Client: The target is a LuxR C-terminal-related transcriptional regulator from Coriobacteriia: MPVKSSATNHVPEAAEGPAPGAAPSVDDAAIDPEAHLADFAGRFSLTPRETEVLAAATADERPLKHVAADMGISLRVLQRHLTSLYQKTGTQSRVGLTKLFWE

The starting antibody Fv, with each chain numbered sequentially, is: VH: EVQLVESGGGLVKPGGSLRLSCAASGFTVEKDHMHWVRQAPGKGLEWVSSILAGSDTTYYADSVKGRFTISRDNSGNSLFLQMNSLRVEDTAVYYCARLGHVRSGYLVHYFLDNWGQGTLVTVSS VL: QSVLTQTPSASGTPGQRVTISCSGSRSIIGDDYIYWFQQFPGAAPQLLIYRDNNRPSGVPARFSGSKSDTSASLAISGLRSEDEAHYYCAAWDDILDGYVFGGGTKVTVL

Consultant: All structures and outcomes here are computed predictions, untested by experiment.

Client: The first candidate is heavy H33I + heavy Y106W + light W92F. What do those positions touch?

Consultant: Heavy His33 rests on target Pro48, heavy Tyr106 on target Ala59 and Arg62, and light Trp92 on target Pro48 and Arg49. The candidate is predicted to bind worse than the start. It has no reliable placement, so the cause is unclear.

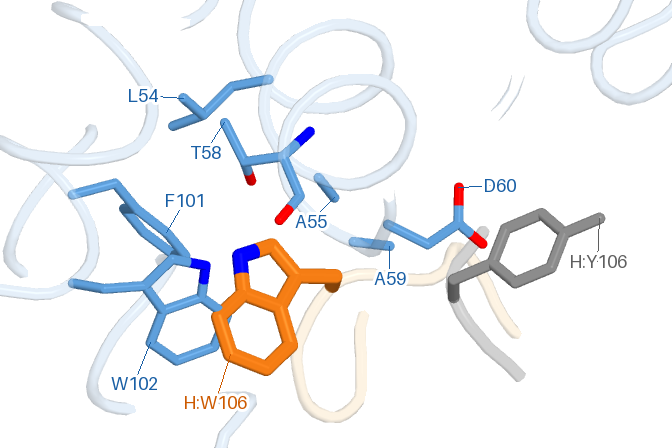
Heavy Y106W is overlaid on the starting pose near target Ala59 and Asp60, with the old side chain gray, the new orange and target residues blue. These views use one predicted model apiece and draw its polar contacts as dashes; the text goes by what most predictions agree on, which may be fewer bonds.

Client: What about light D32E + D94G?

Consultant: Light Asp32 forms a salt bridge with target Arg49; light Asp94 pairs with target Arg80 and hydrogen-bonds to His81. This comes out behind in the prediction. The pose is uncertain, but losing an acid beside this basic patch may contribute.

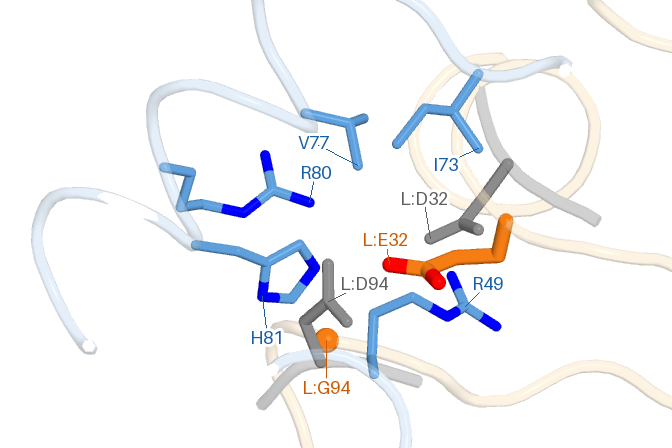
Light D32E + D94G is overlaid near target Arg49, Arg80 and His81.

Client: And heavy Y106R + light Y33H + light W92L?

Consultant: Besides heavy Tyr106 and light Trp92, this replaces light Tyr33, which lies against target Arg49 and Met71 through Ile73. The edits are expected to hurt. No dependable pose emerges, perhaps because too much aromatic surface goes.

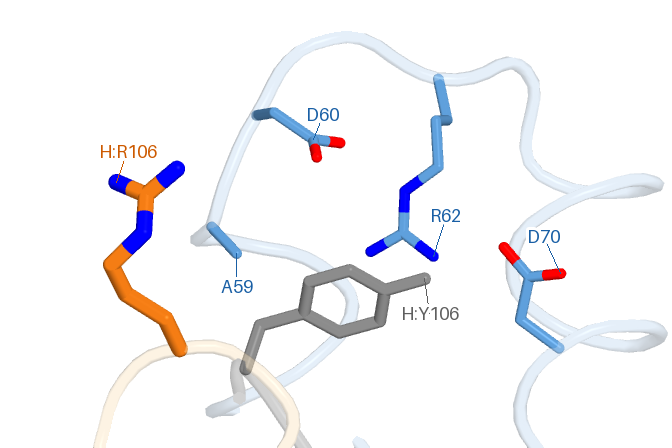
Heavy Y106R is overlaid near target Arg62 and Asp70.

Client: How does heavy H33Y + G100N + V108L fare?

Consultant: Heavy His33 touches target Pro48, heavy Gly100 has no consistent contact, and heavy Val108 grazes target Leu37, Glu52 and Ala55. The modelled interface improves greatly, making this the current lead.

In a shifted pose, heavy Tyr33 sits against target Thr47 and Pro48, hydrogen-bonding to Thr51 and the backbone of Leu46 and Thr47. Heavy Leu108 meets target Thr51, Glu52 and Ala55, and heavy Leu52 gains target Ser45. Heavy Asn100 still lacks a steady partner. The longer tyrosine and leucine probably fill gaps, though no edit can be credited alone.

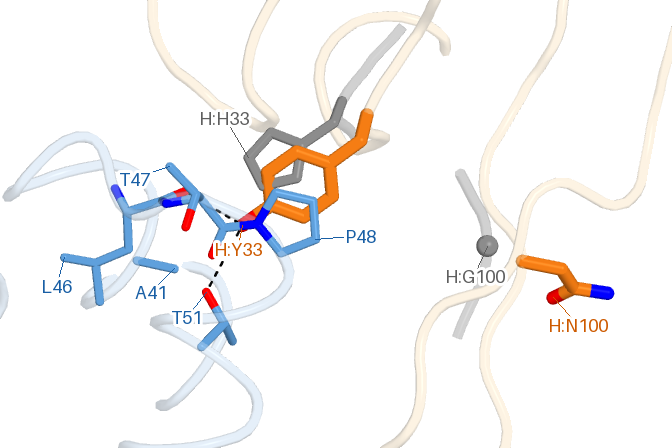
Heavy H33Y + G100N is shown with target Leu46, Thr47, Pro48 and Thr51.

Client: From that lead, what about heavy L107H + heavy L108V + light D32T?

Consultant: Heavy Leu107 contacts target Asp70 and Met71, heavy Leu108 has its new packing, and light Asp32 pairs with target Arg49. The candidate is far inferior by the score, with no trustworthy pose. Reduced packing and lost charge are both plausible causes.

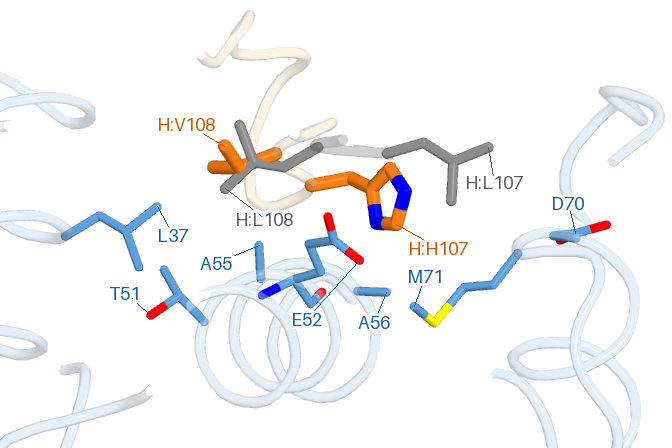
Heavy L108V + L107H is overlaid near target Thr51, Ala55 and Met71.

Client: And heavy Y33F + R103G?

Consultant: Heavy Tyr33 holds the hydrogen bonds around target Thr47, while heavy Arg103 pairs with target Glu34. Predicted binding is much worse, and the placement is unresolved. The missing tyrosine hydroxyl may matter, but the arginine's charge disappears too.

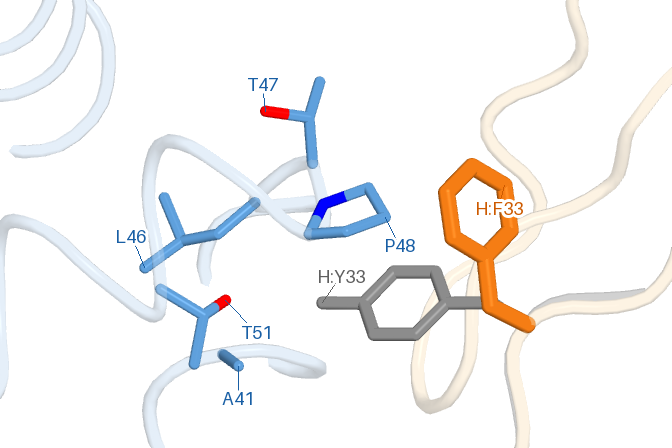
Heavy Y33F is overlaid near target Leu46, Thr47 and Thr51.

Client: What happens with heavy R103S + heavy Y110F + light D32G?

Consultant: Heavy Arg103 and light Asp32 make their salt bridges, and heavy Tyr110 lies against target Pro48, Thr51 and Glu52. The modelled interface deteriorates sharply. Heavy Phe110 keeps those contacts, but heavy Ser103 touches target His10 instead of Glu34, and light Gly32 only brushes target Arg49. The pose moves, losing light-chain contacts with target Gly72 and Ser74. The broken salt bridges seem the likelier cause.

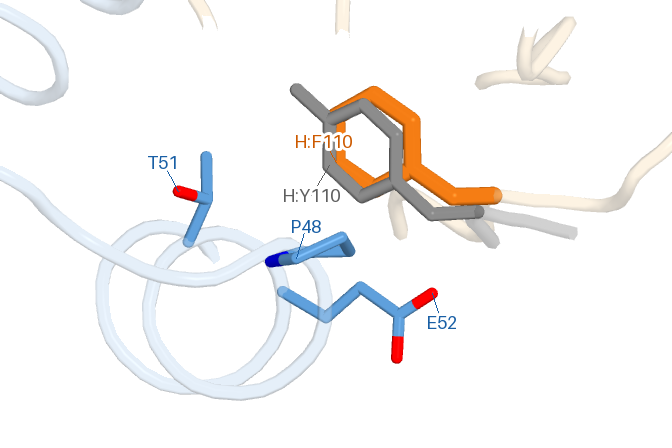
Heavy Y110F is shown with target Pro48, Thr51 and Glu52.

Client: How about heavy A53E + light W92L?

Consultant: Heavy Ala53 skims target Gly42, and light Trp92 covers target Pro48. This falls far behind in the prediction, without a credible pose. Leucine may cover proline less well than a broad ring does, or the glutamate may fit poorly.

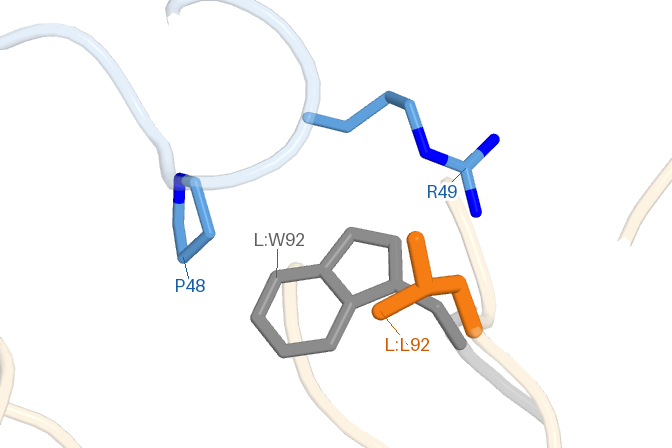
Light W92L is overlaid near target Pro48 and Arg49.

Client: And heavy L52E + heavy Y106H + light Y33F?

Consultant: Heavy Leu52 touches target Ser45. Heavy Tyr106 hydrogen-bonds to target Arg62 and Asp70, and light Tyr33 to the backbone of target Met71. The combination is expected to hurt badly. New contacts cannot be assigned; losing both hydroxyls or burying a charge could be responsible.

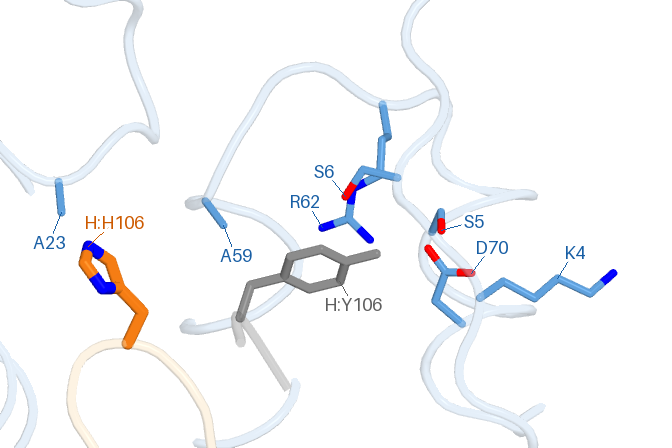
Heavy Y106H is overlaid near target Ala59, Arg62 and Asp70.

Client: What does light D32E + N53I do?

Consultant: Light Asp32 pairs with target Arg49, while light Asn53 has no stable contact. By the score, this is greatly inferior. Light Glu32 reaches both target Arg49 and Arg80, and light Ile53 stays unengaged. As the pose shifts, light Asp31 trades target Ser74 for Val77, and light Asp97 loses target Thr47. The longer acid may gain its extra salt bridge at its neighbors' expense.

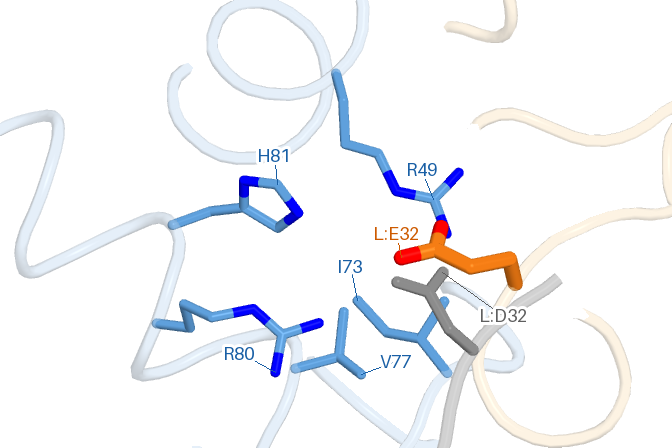
Light D32E is shown with target Arg49, Val77 and Arg80.

Client: And light D31L + N53L?

Consultant: Light Asp31 shares a backbone hydrogen bond with target Ser74 and a salt bridge with Arg76; light Asn53 has no regular partner. The candidate is predicted to bind worse. Light Leu31 touches target Val77 instead, light Leu53 adds no steady contact, and the altered pose separates light Asp97 from target Thr47. Hydrophobic contact probably fails to repay the lost polar ones.

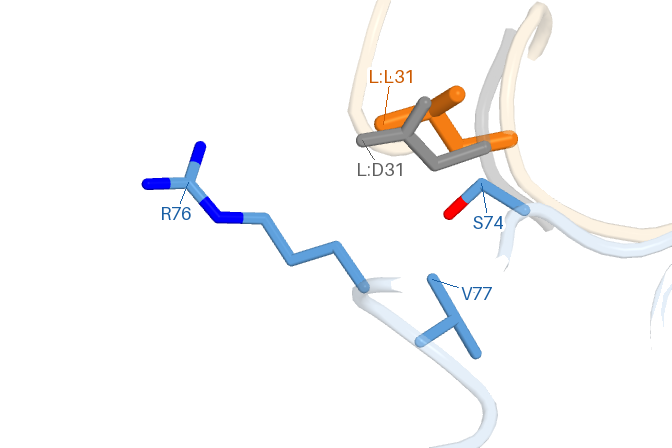
Light D31L is shown with target Ser74, Arg76 and Val77.

Client: What about heavy Y106K + light W92R + light D94Y?

Consultant: Heavy Tyr106 meets target Ala59, Arg62 and Asp70, light Trp92 meets target Pro48, and light Asp94 meets target Arg80 and His81. The prediction puts this far behind, with no settled pose. Added positive charge plausibly clashes with the target's arginines.

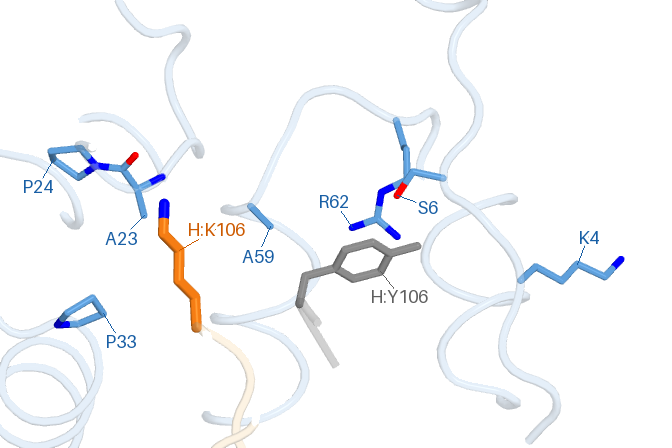
Heavy Y106K is overlaid near target Ala59 and Arg62.

Client: How does heavy G54R + H101N + Y110H compare?

Consultant: Heavy Gly54 and His101 just graze target Gly42 and Glu34, respectively, while heavy Tyr110 covers target Pro48, Thr51 and Glu52. The modelled interface deteriorates severely. Without a reliable pose, crowding by arginine and poorer packing by histidine are only guesses.

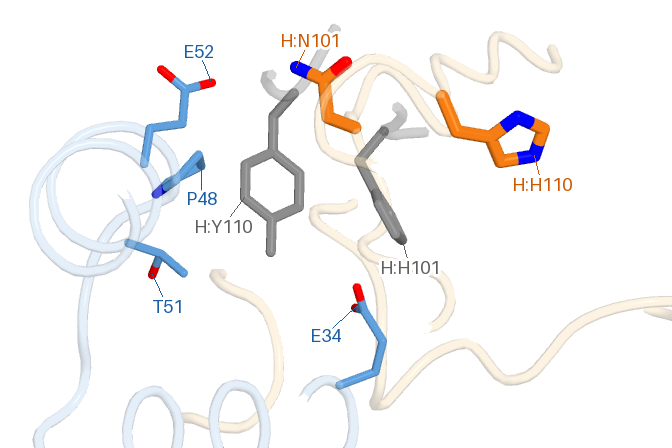
Heavy Y110H + H101N is overlaid near target Glu34, Pro48 and Glu52.

Client: And heavy R103V + heavy Y106F + light R51E?

Consultant: Heavy Arg103 pairs with target Glu34, heavy Tyr106 bonds to target Arg62 and Asp70, and light Arg51 hydrogen-bonds to the backbone of target Met71. Much worse binding is predicted. The placement is uncertain, possibly because several polar contacts are disrupted together.

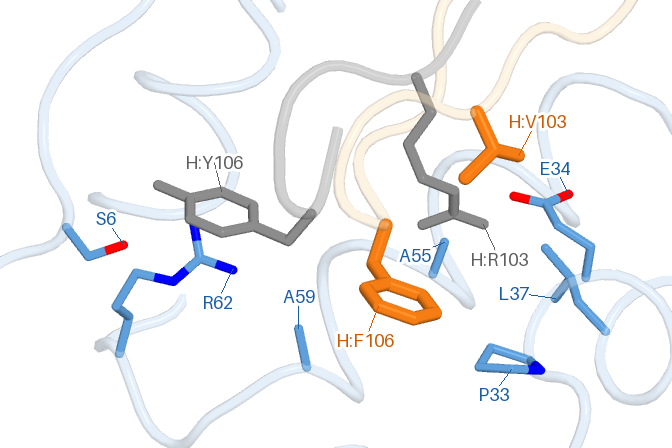
Heavy Y106F + R103V is overlaid near target Glu34, Ala59 and Arg62.

Client: What about heavy D32S + H101Y?

Consultant: Heavy Asp32 has no lasting contact, and heavy His101 scarcely reaches target Glu34. This comes out ahead in the prediction and becomes the current lead. The pose adjusts, with heavy Tyr101 lying against target Glu34 and hydrogen-bonding to it, while heavy Ser32 remains unengaged. Tyrosine's reach may explain the gain, though removing the acid could also contribute.

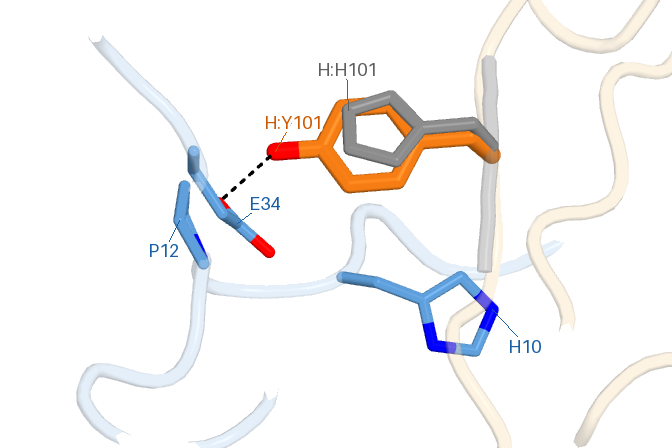
Heavy H101Y is shown near target His10, Pro12 and Glu34, with the old binder overlaid on the new pose.

Client: Which design is best overall?

Consultant: That lead, carrying heavy D32S + H33Y + G100N + H101Y + V108L. It has a confidently modelled interface and is predicted to bind far better than the start: VH: EVQLVESGGGLVKPGGSLRLSCAASGFTVEKSYMHWVRQAPGKGLEWVSSILAGSDTTYYADSVKGRFTISRDNSGNSLFLQMNSLRVEDTAVYYCARLNYVRSGYLLHYFLDNWGQGTLVTVSS VL: QSVLTQTPSASGTPGQRVTISCSGSRSIIGDDYIYWFQQFPGAAPQLLIYRDNNRPSGVPARFSGSKSDTSASLAISGLRSEDEAHYYCAAWDDILDGYVFGGGTKVTVL

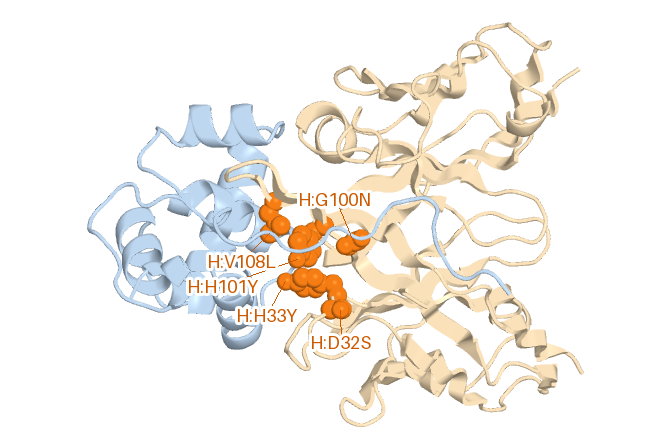
The whole final complex shows the target in pale blue, the binder in pale orange and the changed side chains as orange spheres.

Client: What does this target want from a binder?

Consultant: The predictions favor aromatic rings around target Pro48: heavy Tyr33, which also supplies hydrogen bonds, heavy Tyr110 and light Trp92. They favor leucines for packing at heavy 52, 107 and 108, and tyrosines at heavy 101, heavy 106 and light 33, facing target Glu34, Ala59 and Met71, respectively. Short acids at light 31, 32 and 94 suit target Arg76, Arg49 and Arg80.

They argue against shrinking those rings, removing those acids, lengthening light Asp32 or adding positive charge near the target's arginines. Every candidate combines edits, so each single-position preference remains an inference.